Minibinder design against a Thermodesulfobacteriota proton-translocating NAD(P)(+) transhydrogenase

Target sequence, possibly a single domain of the enzyme: MLSIPQPLTSQGRPYPACRFYSPMKLKMWCAAISTTNQAIQVSQIQEKSEKGATTADDNAPDCTADAVSALASAKKVVIIPGYGMALAQAQFKVVELASLLEKRGADVKYAIHPVAGRMPGHMNVMLAEAEVDYDNLLEMDEVNPLFAETDVVMVFGACDVVNPAAIQSEGTPISGMPILMAHEAKKIIACNFDKKPGYSGVPNPLYDNSKTIMMLGDAKKSANDLISSLQSID

Starting binder, 83 residues: MKELFKYQISELFKVAEKLPNSPVGFNYFKMYLENSIEILEQAEDEMDEEEYEKMLSKLEEALEKAEDGPKYSIAEIMKKFMN

The site consisted largely of target loops, including the stretch from H113 to G121, the segment from P173 to P178, D160, Y199 and S200. Helical target residues such as W29 and A32 lay at one end. The binder faced this surface with its first two helices and the loop between them. All structures and binding effects here were computed, not measured, and may be mistaken. Each variant was made from the template, meaning the best design up to that point, and compared with it.

1. The predicted effect of Y28V was much weaker binding. In the template, Y28 on helix 2 lay against target V115, D160, M177 and Y199 and formed a hydrogen bond with D160. The variant could not be placed reliably on the target. Valine has neither the reach of the ring nor a hydroxyl, so it probably gave up both the packing and the polar contact.

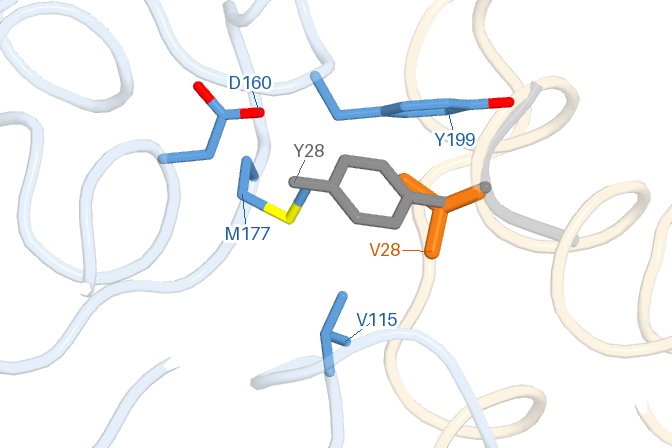
Y28V laid onto the template's pose near target V115, D160, M177 and Y199, with the old side chain gray, the new one orange and target residues blue. Throughout, dashed lines are the polar contacts of just the one model drawn; the description keeps to bonds found in a majority of the models.

2. The L12Q variant showed reduced predicted binding. L12 on helix 1 had rested on target P120, whereas glutamine made no lasting contact, and binder L19 also lost target V115. A new backbone hydrogen bond between binder V24 and target P173 apparently did not compensate. The nonpolar proline ring probably suited leucine better than an amide.

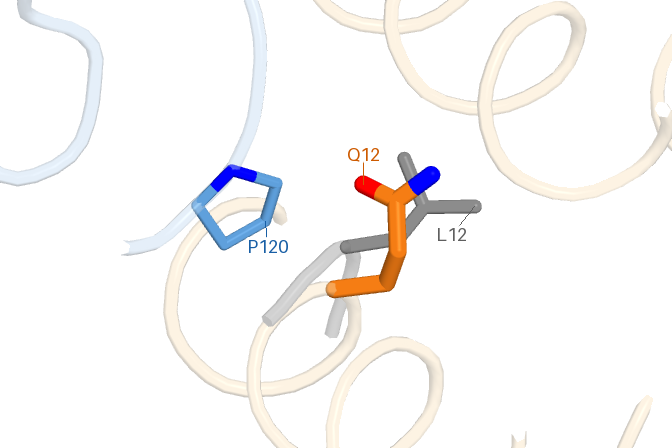
L12Q beside target P120.

3. After P23E, the binder was predicted to bind more tightly. Neither residue at this position, at the start of helix 2, kept in contact with the target, although binder Y7 gained packing against target G121. The contacts offered little explanation, and an effect on the helix or the preceding loop was only a possibility. P23E was carried forward in the template.

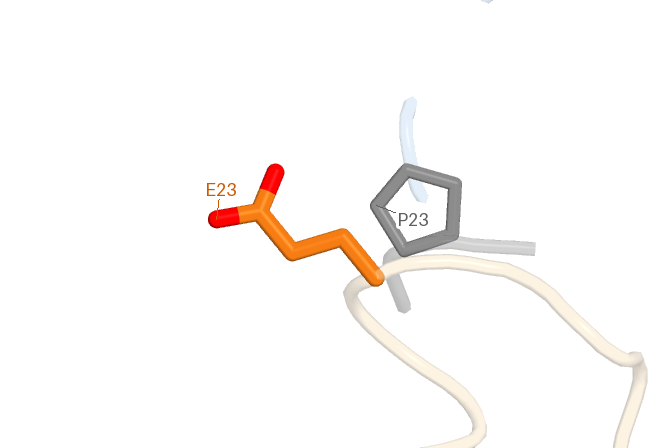
P23E, with no target residue near enough to be drawn.

4. The S22F variant was predicted to associate less readily than the template. S22, in the binder's connecting loop, had formed a hydrogen bond with the backbone of target P173. Phenylalanine lay against target P173 and I174 but had no hydroxyl to offer. The added nonpolar contact seemed a poor exchange for that bond.

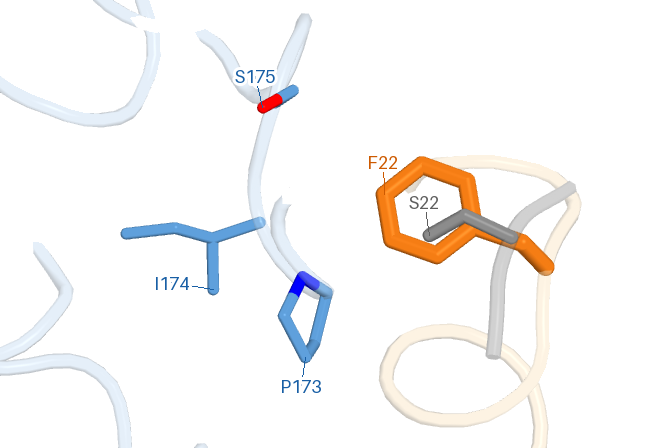
S22F next to target P173, I174 and S175.

5. The expected effect of E3D/E11D was far weaker binding. On helix 1, E3 had only grazed target K25, while E11 had packed against target P120 and G121. No dependable binding pose emerged for the variant. Both substitutions kept the charge and shortened the side chain. The closer involvement of E11 made it the likelier cause, but the pair did not separate them.

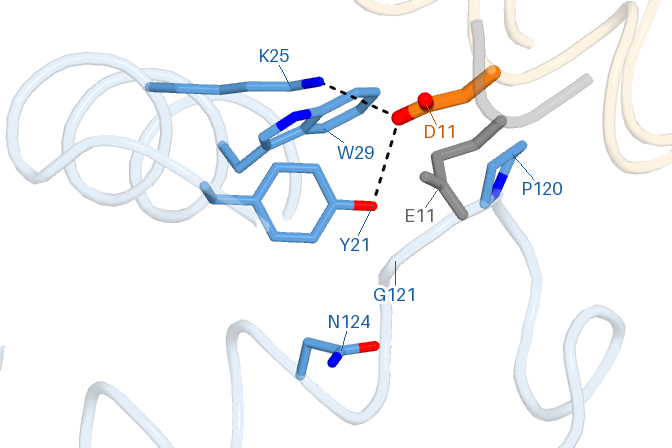
E11D among target Y21, W29, P120, G121 and N124.

6. The S10L variant showed sharply reduced binding in the model. Position 10 on helix 1 had no persistent target contact as either serine or leucine, yet the binder shifted. Binder Y7 and E11 lost target G121, and binder V15 replaced L12 against target P120. The extra bulk may have changed how helix 1 was seated.

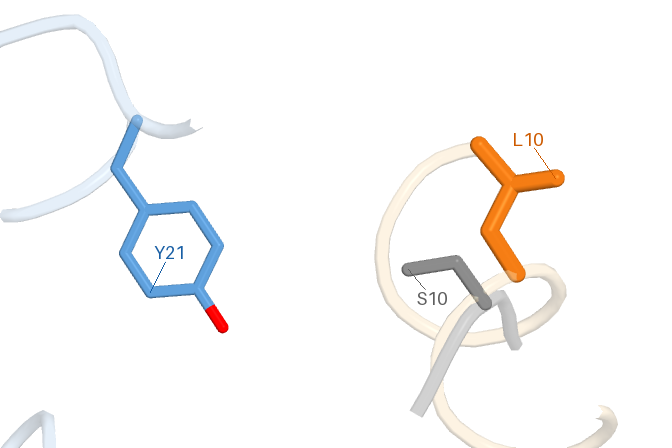
S10L near target Y21.

7. After E11D/E38N, the binder was expected to bind much more loosely. D11 still touched target P120 but no longer reached G121, and position 38 on helix 2 stayed clear of the target before and after. Binder Y7, L12 and K18 lost target G121, P120 and M140 respectively, while binder V24 gained a backbone hydrogen bond with target P173. A second large loss involving E11D suggested that aspartate was too short, although a contribution from E38N could not be excluded.

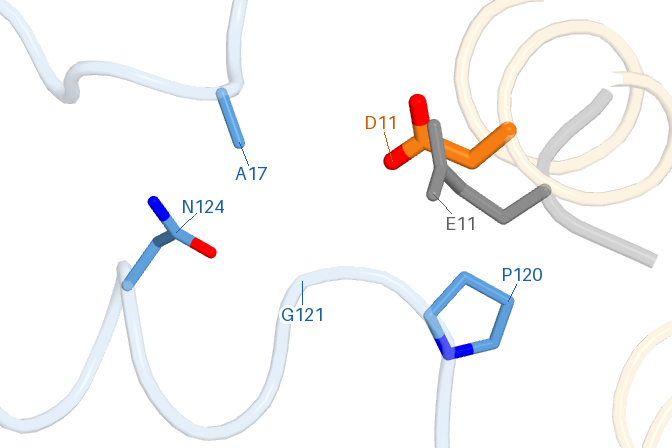
E11D with target A17, P120, G121 and N124.

8. The N35D variant was predicted to associate far less readily than the template. N35 on helix 2 had been hydrogen-bonded to the backbone of target R118, and with aspartate the complex had no credible pose. The asparagine amide can donate a hydrogen bond to a backbone carbonyl, whereas a carboxylate of nearly the same shape cannot. Loss of that donor was a plausible cause.

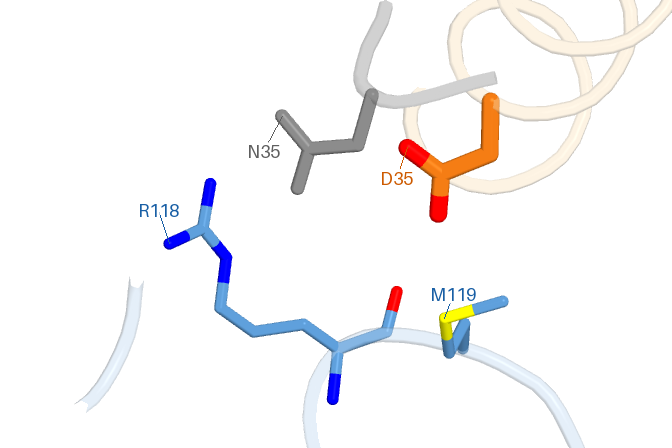
N35D beside target R118 and M119.

9. The computed effect of Y7L was a large drop in binding. Y7 on helix 1 had contacted target Y21, W29 and G121. Leucine kept Y21 and W29 but exchanged G121 for K25. Binder E11 and L12 also came off target G121 and P120, and binder V15 moved from target P114 to P120. New contacts from binder E11 to target Y21 and binder E23 to target P173 did not make up the difference. The aromatic ring may have been needed to hold helix 1 against this loop.

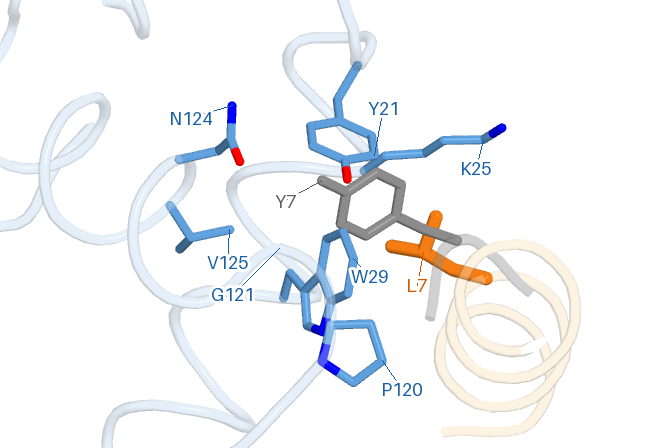
Y7L among target Y21, K25, W29, P120 and G121.

10. The Y7R variant showed greatly reduced predicted binding. Arginine lay against target F20 and Y21 but lacked the tyrosine's contacts with W29 and G121, while binder M1 picked up target M28. Neither a branched nonpolar side chain nor a long charged one had kept G121, which pointed to a preference for the shape of tyrosine.

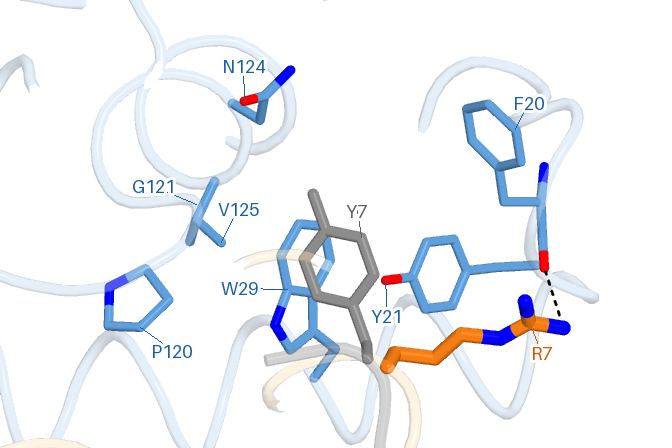
R7 of the Y7R variant among target F20, Y21, W29 and G121.

11. After E11L, the binder was predicted to hold the target far more weakly. Glutamate had lain across target P120 and G121, and the leucine variant gave no trustworthy pose. This single substitution showed that position 11 was sensitive by itself. With the aspartate variants, it suggested that both the length and the polar end of glutamate mattered.

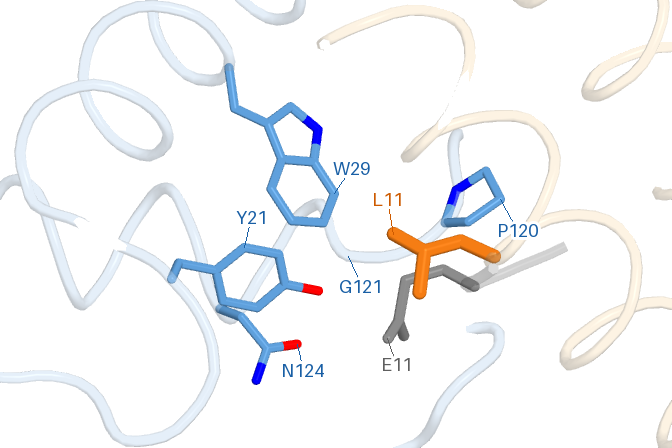
E11L near target Y21, W29, P120, G121 and N124.

12. The Y28N/M31F variant was expected to associate much less readily than the template. Y28 had covered target V115, M177 and Y199 while bonding to D160, and M31, a helical turn away, had packed against target R118 and Y199. The variant's placement was uncertain. Loss of the tyrosine ring could have been enough, as with Y28V, so the effect of M31F remained unknown.

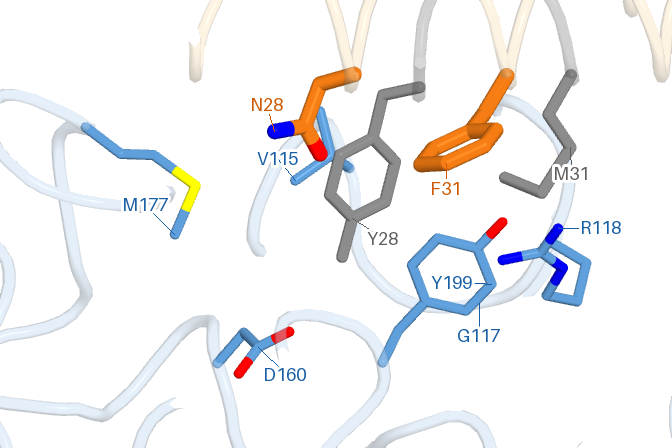
Y28N/M31F with target V115, R118, D160, M177 and Y199.

13. The predicted effect of N27M was weaker binding. N27 on helix 2 had packed against target Y199 and formed a hydrogen bond to it through the binder's backbone. Methionine touched target Y199 and S200, but the bond disappeared. Because that bond came from the main chain, the longer side chain presumably disturbed it by altering the local fit.

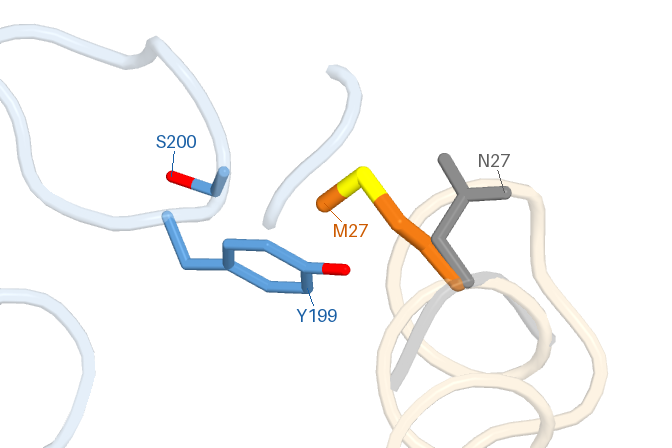
N27M near target Y199 and S200, with the template laid onto the variant's pose.

14. The L4R/L12R variant showed a steep fall in modelled binding. These helix 1 leucines had rested on target W29 and P120 respectively, and no convincing pose was found with the arginines. Placing charges against nonpolar rings was probably unfavorable. That agreed with L12Q, but the share due to each substitution was unresolved.

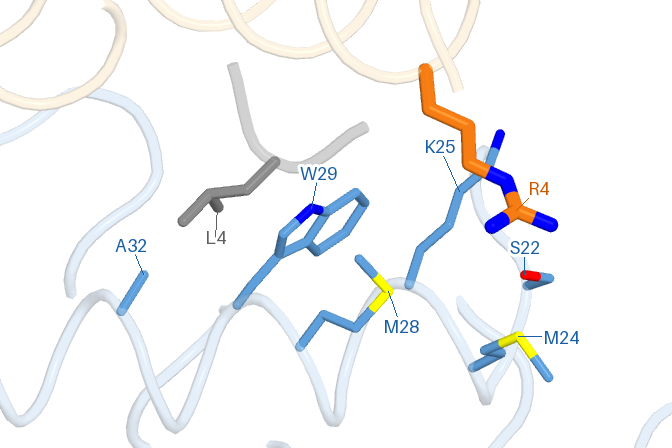
L4R laid onto the template's pose near target K25, M28, W29 and A32.

15. After S22T, the binder was expected to bind more tightly. Threonine kept the serine's hydrogen bond to the backbone of target P173 and also packed against that residue. Elsewhere, binder Y7 gained a hydrogen bond to target N124. Unlike phenylalanine, threonine added nonpolar surface while keeping the hydroxyl, which may explain their opposite outcomes. S22T joined P23E in the template.

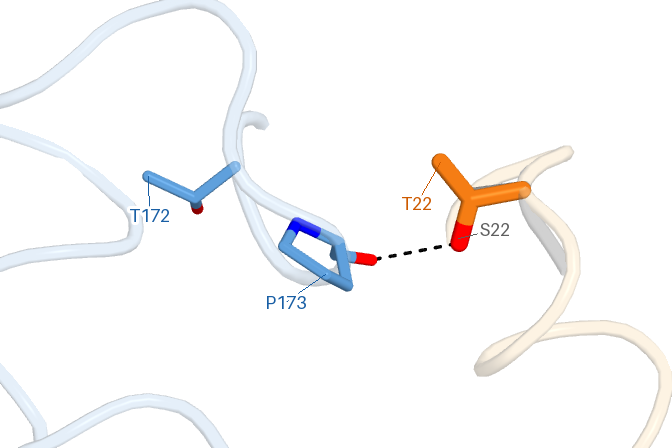
S22T by target T172 and P173, with the previous template laid onto the variant's pose.

16. The E3G variant was predicted to associate about as readily as the template. E3 had now been just brushing target Y21, and glycine made no regular contact. Binder K18 and E46 gained target P178 and M28, while binder Y7 lost its bond to target N124 and binder Q8 left target P120. The side chain at position 3 seemed to contribute little, and the template kept E3.

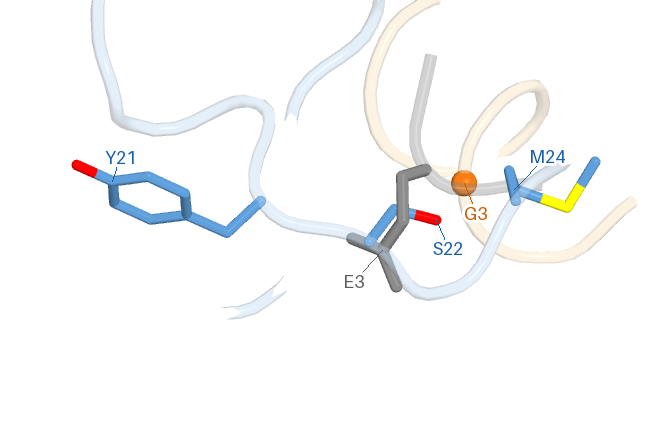
E3G near target Y21, S22 and M24.

17. The modelled effect of M31F/S36D was much weaker binding. On helix 2, M31 had lain against target R118, and S36 had been at the edge of contact with target P120. The variant could not be positioned with confidence. A rigid ring might have crowded R118, or a carboxylate might have fitted poorly beside P120, but neither substitution was tested alone.

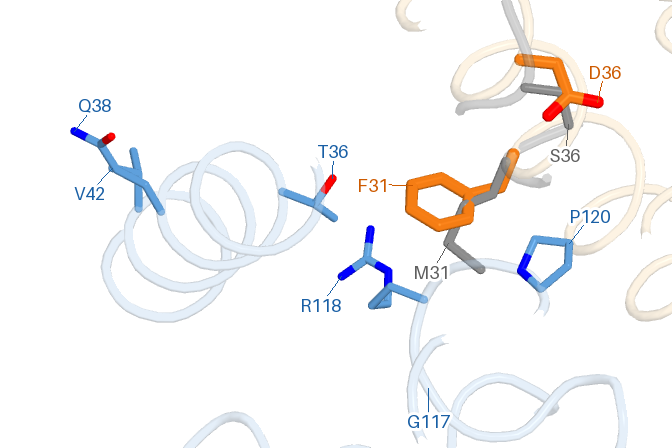
M31F/S36D with target T36, G117, R118 and P120.

18. The K18I/E38A variant showed improved predicted binding. K18, at the end of helix 1, had contacted target H113, P114 and M140. Isoleucine kept P114 and otherwise settled on V115 and P178, and binder V15 also gained target V115. E38 had only skimmed target A32 and T36, and alanine made no sustained contact. A branched hydrocarbon plausibly suited the proline and valine patch, although E38A might also have contributed. Both substitutions entered the template.

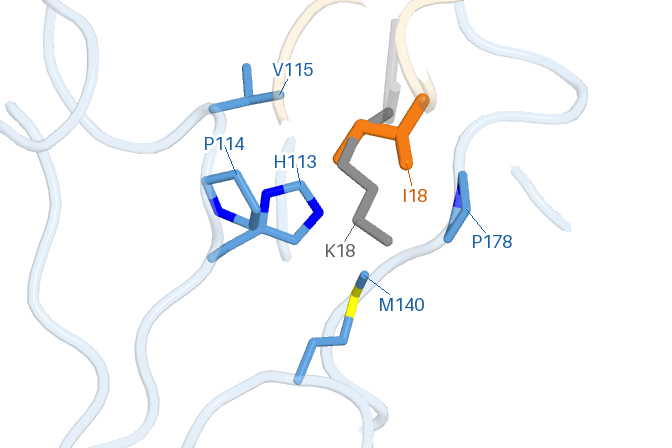
K18I among target H113, P114, V115, M140 and P178.

The best design overall carried K18I/S22T/P23E/E38A. It had a confidently modelled interface and was predicted to bind much better than the starting binder.

Final sequence: MKELFKYQISELFKVAEILPNTEVGFNYFKMYLENSIAILEQAEDEMDEEEYEKMLSKLEEALEKAEDGPKYSIAEIMKKFMN

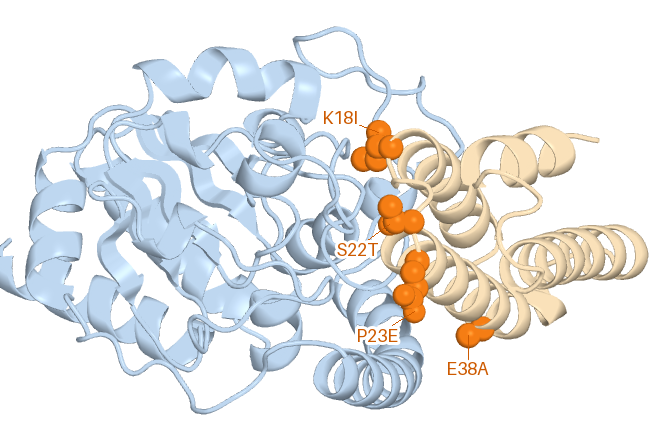
The final complex, with the target pale blue, the binder pale orange and the side chains that differ from the start shown as orange spheres.

Overall, the predictions favored a binder that combined close packing on the target's nonpolar loop residues with well-placed hydrogen bonds. On helix 2, they favored tyrosine at 28 to cover target V115 and Y199 and bond to D160, an amide at 35 for the target R118 backbone, and asparagine at 27 beside target Y199. Binder Y32 was never varied, but it bonded to the backbone of target V115 and G117 in both the starting and final models.

On helix 1, the preferred residues were tyrosine at 7, glutamate at 11 and leucine at 12, gathered around target P120 and G121. Isoleucine at 18 appeared to suit target P114, V115 and P178, though it was only tested together with E38A. The loop favored a small hydroxyl-bearing residue at 22, with threonine preferred, and position 23 favored glutamate over proline without direct contact. Position 3 tolerated glycine.

The predictions argued against replacing the tyrosines at 7 and 28, shortening E11 or making it nonpolar, putting polar groups at 12 or an acid at 35, and adding bulk at 10 or large nonpolar side chains at 22 and 27. L4R, M31F and S36D appeared only in pairs with much weaker predicted binding, so they remained suspect but individually untested.